# Substitutions in a minibinder against a Streptomyces response regulator

The target was a DNA-binding NarL/FixJ family response regulator from Streptomyces.

Target sequence: MNQPTRTGADPRVRVLVADDEPFARFALRMLLEADPRICVVADASTGREAVQRTAEYHPDVVIMDLRMPEKDGGPIIDRAGITATKEIVRMRPQTRVLVHSSYDTDPLVAAAMRAGAAGYLRKADKREEQLAMLVLVVASGAAVFNWSNERMRHLFDTAYNAQRQSALPQLTPRERDVLNLAATAEEPSNRVIARKLGIGEGRVATYLSEAKVKLGAVDRKDLIAQARNAGLGIEL

Starting minibinder sequence: SFFEGINLKFVKNDKVYYLMSERKDGKLYAVIKDKKGKKVHEEEIDLDEIDTDDPEELYTKFVERLFKVANKFRKQ

Every structure and outcome described here comes from computation, and no affinity was measured.

Mutant 1. Leu8Trp, Pro55Glu and Thr60Ile were made together in the starting binder. Leu8 had touched target Phe156, Ile234 and Leu236; Pro55, target Asp106, Val109, Ala110 and Trp147; and Thr60, target Leu155. Predicted binding was reduced, and the starting design remained the parent sequence. Trp8 and Ile60 kept their predecessors' contacts and extended them. Glu55 hydrogen-bonded to target Trp147 but lay near Asp106. Repulsion between these acids may have contributed, although no substitution was isolated.

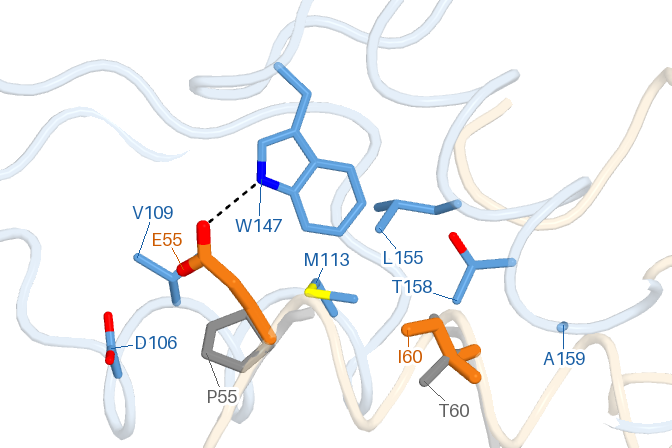
Pro55Glu and Thr60Ile near target Asp106, Trp147 and Leu155, with old side chains gray, new ones orange and target residues blue. Each close-up shows one of several predicted models, with close polar atoms joined by dashes; the text follows the consensus of the predictions, so the two can differ.

Mutant 2. Phe67Met replaced a helix residue lying against target Phe156, Tyr160, Gln163 and Ile234. Predicted binding was unchanged, and the parent was kept. Methionine retained all these partners except Phe156, suggesting that a flexible hydrophobic chain could stand in for the ring.

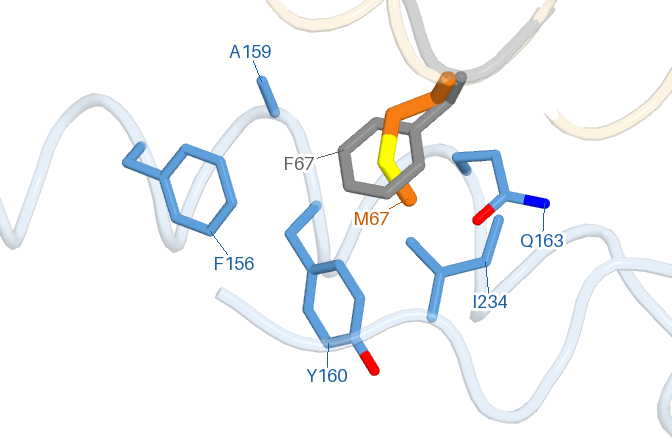
Phe67Met with target Phe156, Tyr160, Gln163 and Ile234.

Mutant 3. Glu56Asp shortened a helix side chain that had a salt bridge to target Arg151, a hydrogen bond to Trp147 and contact with Leu155. The mutant scored level with the parent and was set aside. Aspartate lost Trp147 but preserved the rest, so the charge may have mattered more than the reach.

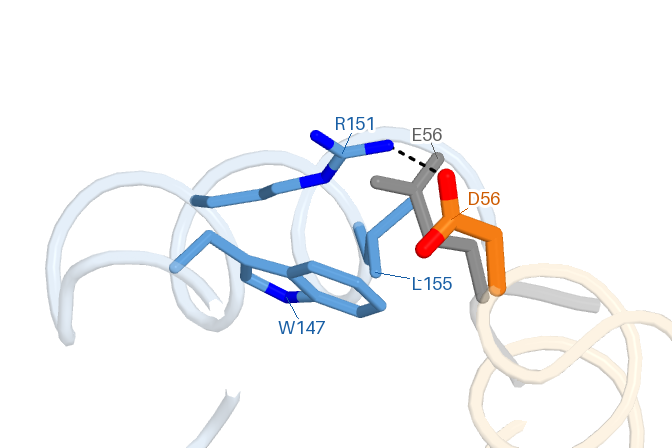
Glu56Asp with target Trp147, Arg151 and Leu155.

Mutant 4. Asp14Ala altered a loop residue with no persistent target contact. The modelled interface was no better or worse, and the parent stood. Alanine also made no lasting contact, as expected outside the binding surface.

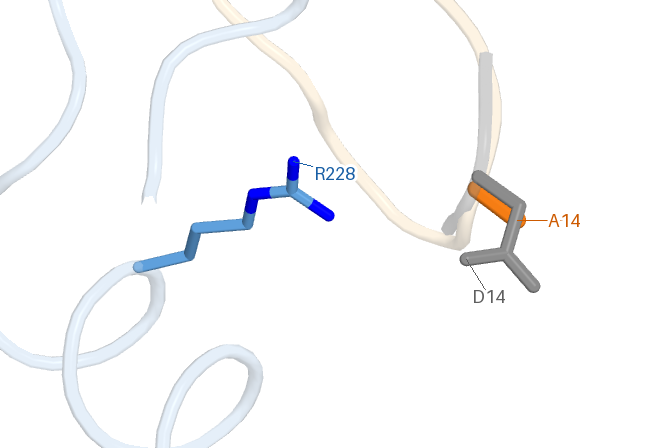
Asp14Ala with target Arg228.

Mutant 5. Val11Ile enlarged a residue of the first strand that touched target Ala185 and Arg228. Predicted binding stayed about the same, so valine was retained. Isoleucine met the same partners, and its extra carbon apparently added little.

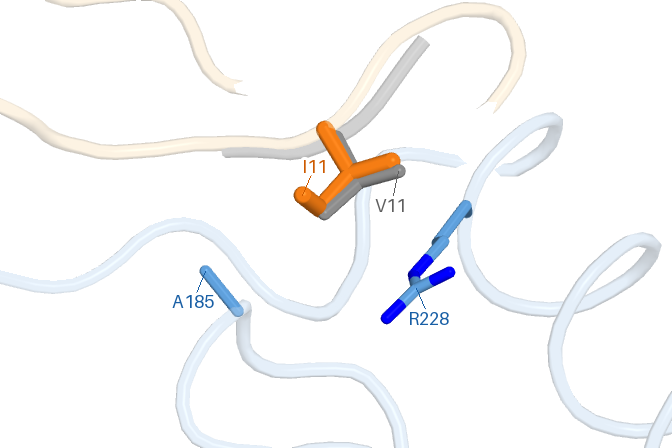
Val11Ile with target Ala185 and Arg228.

Mutant 6. Pro55Glu, Tyr59Leu and Val63Phe changed one face of the helix. Pro55 had rested by target Asp106, Val109, Ala110 and Trp147; Tyr59 by target Met152, Leu155 and Phe156; and Val63 by target Phe156 and Ala159. Predicted binding was stronger, and this mutant became the parent sequence. The binder shifted position. Phe63 spread across target Trp147, Met152, Leu155, Phe156 and Ala159, while Leu59 reached target Ala110, Met113, Trp147 and Leu155. Glu55 now met target Pro107 and Ala110, without its earlier close approach to Asp106, and binder Ser21 formed a backbone hydrogen bond with target Ala143. Better filling of the hydrophobic surface is a plausible explanation, but the gain belongs to the substitutions as a set.

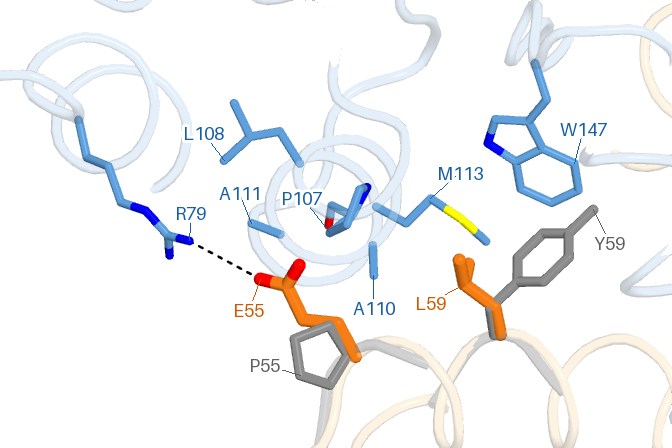
Pro55Glu and Tyr59Leu near target Pro107, Ala110, Met113 and Trp147, with the old binder superimposed on the new pose.

Mutant 7. Thr60Ile was made alone in the new parent, where Thr60 touched target Ala159. Predicted binding was unchanged, and threonine stayed. Isoleucine additionally reached target Leu155 and Thr158, showing that more contact need not bring a predicted gain.

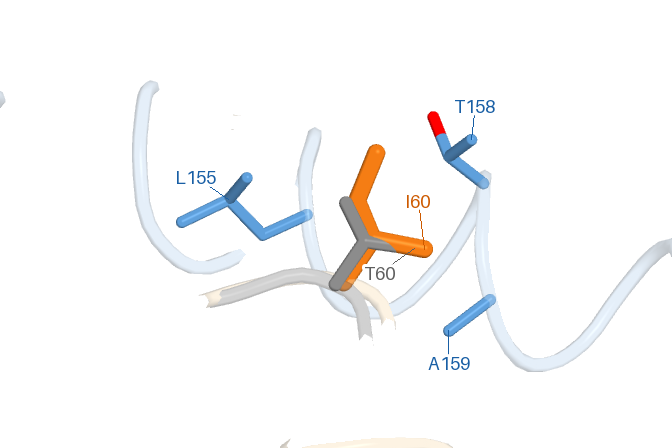
Thr60Ile with target Leu155, Thr158 and Ala159.

Mutant 8. Glu4Leu, Glu22Gly and Arg74Tyr were combined. Glu4 had no stable partner, Glu22 touched target Gly141, and Arg74 hydrogen-bonded to the backbone of target Arg228 and Leu232, despite the nearby positive charge of Arg228. The mutant scored far below the parent and was discarded. Leu4 found target Val137, while Gly22 only grazed the target. Tyr74 bonded to the backbone of target Ala225 instead, and binder Asn71 lost its hydrogen bond to target Gln163. Arginine can donate hydrogen bonds to several carbonyls at once, and losing that grip may have been costly, though the other substitutions could share responsibility.

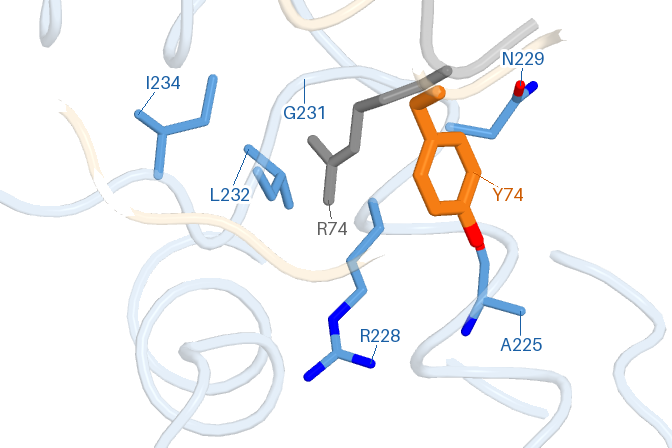
Arg74Tyr with target Ala225, Arg228, Asn229 and Leu232.

Mutant 9. Asn7Ser, Glu22Gly and Leu58Met came next. Asn7 had brushed target Glu235 and Leu236, Glu22 had touched target Gly141, and Leu58 had lain against target Arg114. The modelled interface deteriorated, leaving the parent in place. Ser7 remained marginal, Met58 added target Ala110, and Gly22 had no lasting contact. Glycine, also present in mutant 8, may have loosened the second strand, but it was never tested alone.

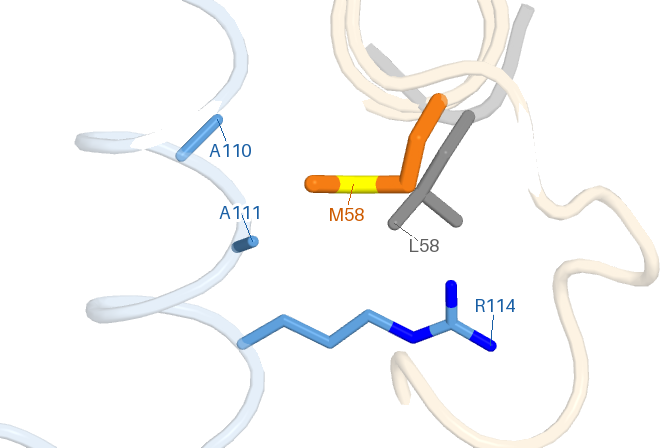
Leu58Met with target Ala110, Ala111 and Arg114.

Mutant 10. Leu8Trp, Val11Ile and Arg74Tyr were made together. Leu8 had contacted target Phe156, Ile234 and Leu236; Val11, target Ala185 and Arg228; and Arg74, the backbone of target Arg228 and Leu232. Predicted binding was much weaker, and none was kept. The binder could not be placed reliably, so no new contacts could be assigned. Val11Ile had been neutral in the starting design, which casts suspicion on the other two, both seen in earlier unfavorable combinations.

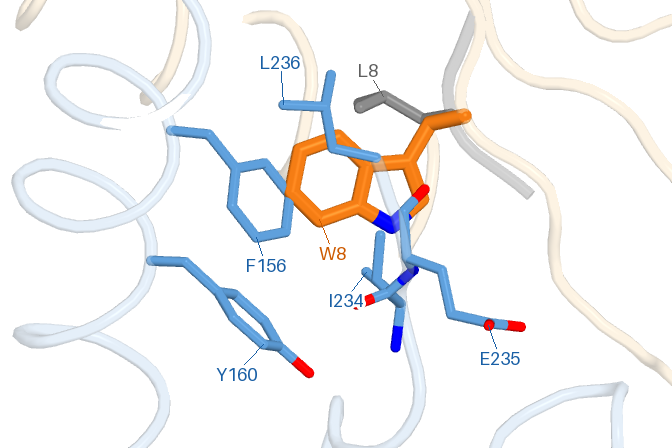
Leu8Trp near target Phe156, Ile234 and Leu236, with the mutant superimposed on the parent's pose.

Mutant 11. Phe63Tyr added a hydroxyl to the ring lying among target Trp147, Met152, Leu155, Phe156 and Ala159. Predicted binding was reduced, and phenylalanine was retained. Tyrosine kept only Leu155 and Phe156, the binder moved, and the backbone bond from binder Ser21 to target Ala143 disappeared. The polar hydroxyl was probably hard to accommodate in this nonpolar site.

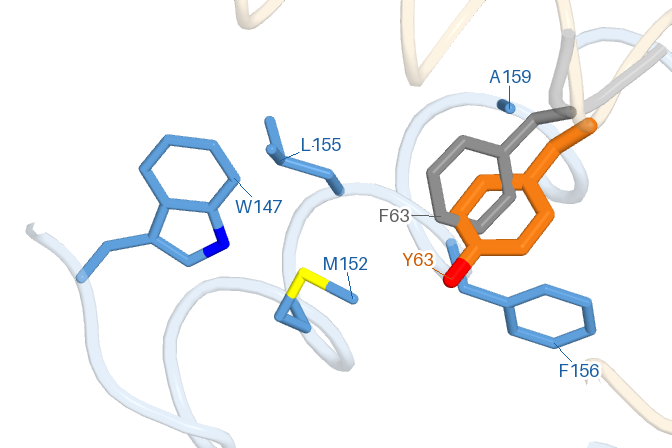
Phe63Tyr with target Trp147, Met152, Leu155, Phe156 and Ala159.

Mutant 12. Ser21Leu changed the second-strand residue whose backbone bonded to target Ala143. The modelled interface improved, and this mutant became the parent sequence. Leucine kept the bond and added nonpolar contact with Ala143. Binder Phe2 also gained contact with target Leu121 and a backbone hydrogen bond to Asn146. The larger side chain probably helped secure the pairing with the target.

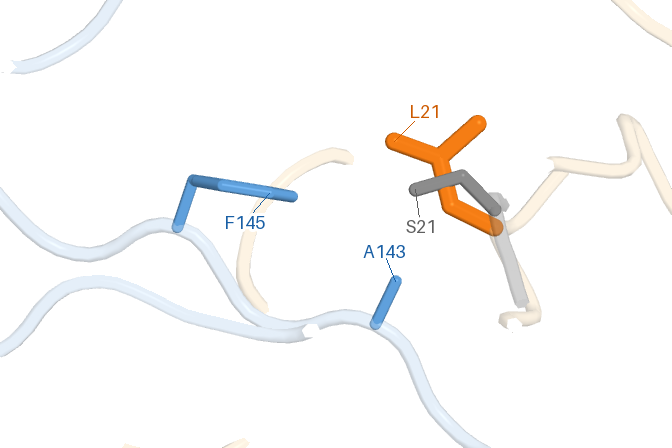
Ser21Leu with target Ala143 and Phe145.

Mutant 13. Leu59Asn put an amide where leucine had touched target Asp106, Ala110, Met113 and Leu155. The mutant scored below the parent and was dropped. Asparagine retained only Leu155, and binder Phe2 lost several contacts. A short polar side chain seemed poorly suited to this largely hydrophobic patch.

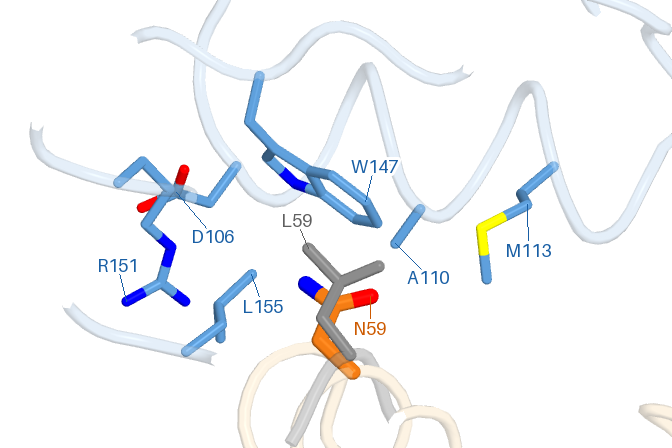
Leu59Asn with target Asp106, Ala110, Met113 and Leu155.

Mutant 14. Leu59Phe replaced the same leucine, with the same target neighbors, by an aromatic residue. Predicted binding was unchanged, so leucine stayed. Phenylalanine kept those neighbors and added target Val109 and Trp147. Taken with mutant 13, this suggested that the position needed hydrophobic character but gained nothing from extra bulk.

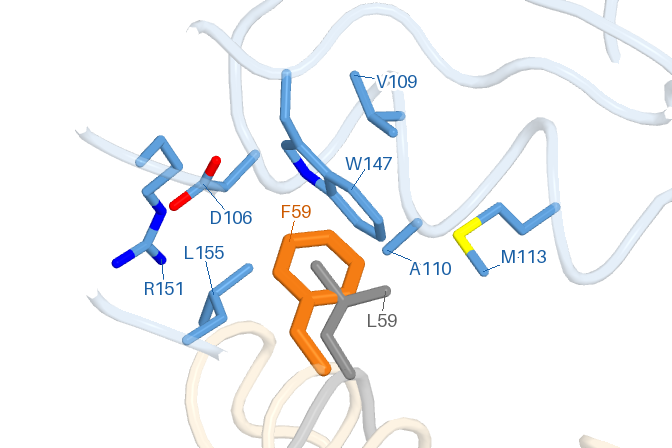
Leu59Phe with target Val109, Ala110, Met113, Trp147 and Leu155.

Mutant 15. Phe62Tyr modified a helix residue resting on target Met113. Predicted binding was weaker, and the parent was kept. Tyrosine contacted target Phe145 instead, and binder Leu47 also lost Met113. Accommodating the hydroxyl may have disturbed the packing around that methionine.

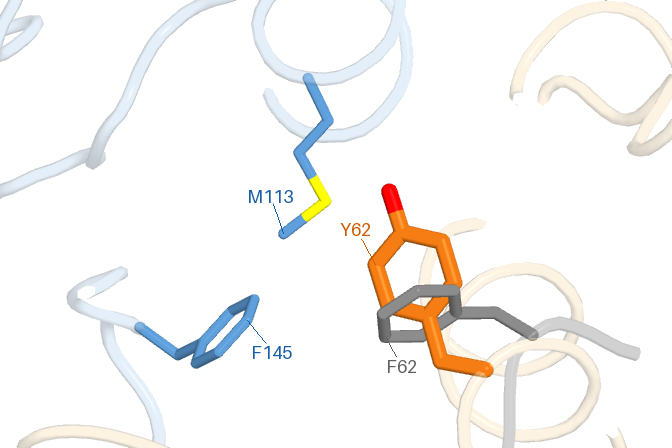
Phe62Tyr with target Met113 and Phe145.

Mutant 16. Leu58Arg introduced a charge where leucine had touched target Ala110 and Arg114. The modelled interface deteriorated, and the substitution was rejected. Arg58 lost Ala110 and sat close to Arg114, whose hydrogen bond to the backbone of binder Ile50 vanished. Repulsion between the arginines was the likely cause, and a new salt bridge from binder Glu55 to Arg114 evidently did not compensate.

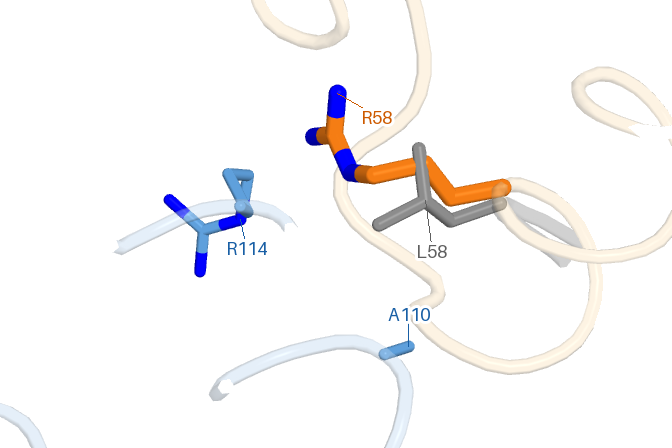
Leu58Arg with target Ala110 and Arg114.

Mutant 17. Gly26Trp replaced a loop glycine that shared a backbone hydrogen bond with target Pro93. Predicted binding was essentially unchanged, and glycine remained. Tryptophan lay against target Val89, Arg90 and Pro93 but lacked the bond, so gain and loss may have cancelled.

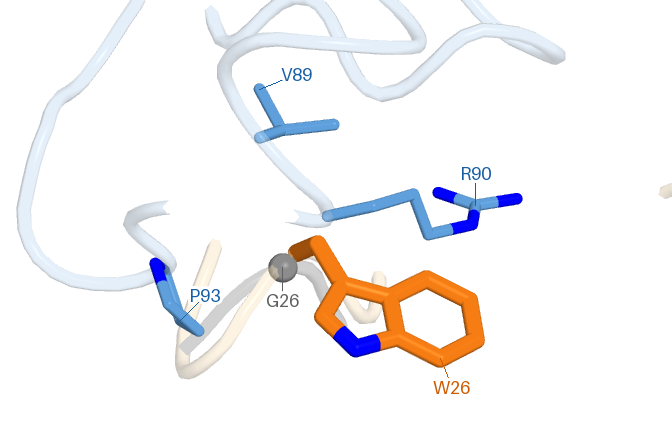
Gly26Trp with target Val89, Arg90 and Pro93.

The best design was mutant 12, carrying Ser21Leu, Pro55Glu, Tyr59Leu and Val63Phe. It scored far above the starting binder, and its interface was predicted with confidence.

Final sequence: SFFEGINLKFVKNDKVYYLMLERKDGKLYAVIKDKKGKKVHEEEIDLDEIDTDDEEELLTKFFERLFKVANKFRKQ

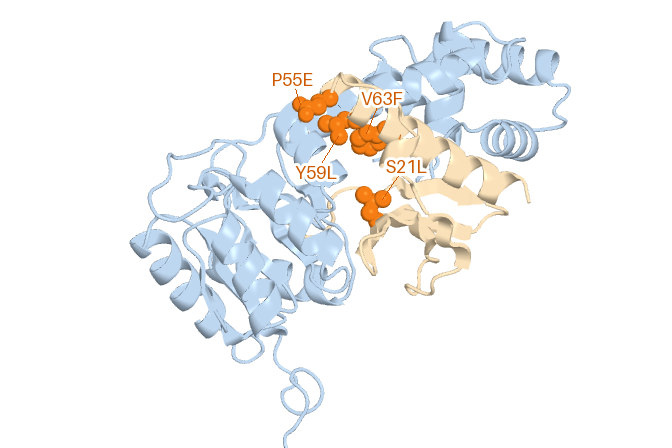
The final complex, with the target pale blue, the binder pale orange and side chains that differ from the start as orange spheres.

For this target, the predictions favor a hydrophobic helix face covering target Ala110, Met113, Leu155 and Phe156. On the binder, this means leucine at 58, leucine or phenylalanine at 59, and phenylalanine at 62 and 63. Methionine at 67 and aspartate at 56, opposite target Arg151, were tolerated in the starting design. The predictions also favor leucine at binder position 21, with its backbone paired to target Ala143. Binder Leu8, Glu22 and Arg74 are best left in place, although the evidence comes only from combined substitutions.

The modelled results argue against hydroxyls on the rings at binder positions 62 and 63, a small polar residue at 59, and a positive charge at 58 beside target Arg114. Extra bulk at binder positions 11, 26 or 60 brought no predicted benefit.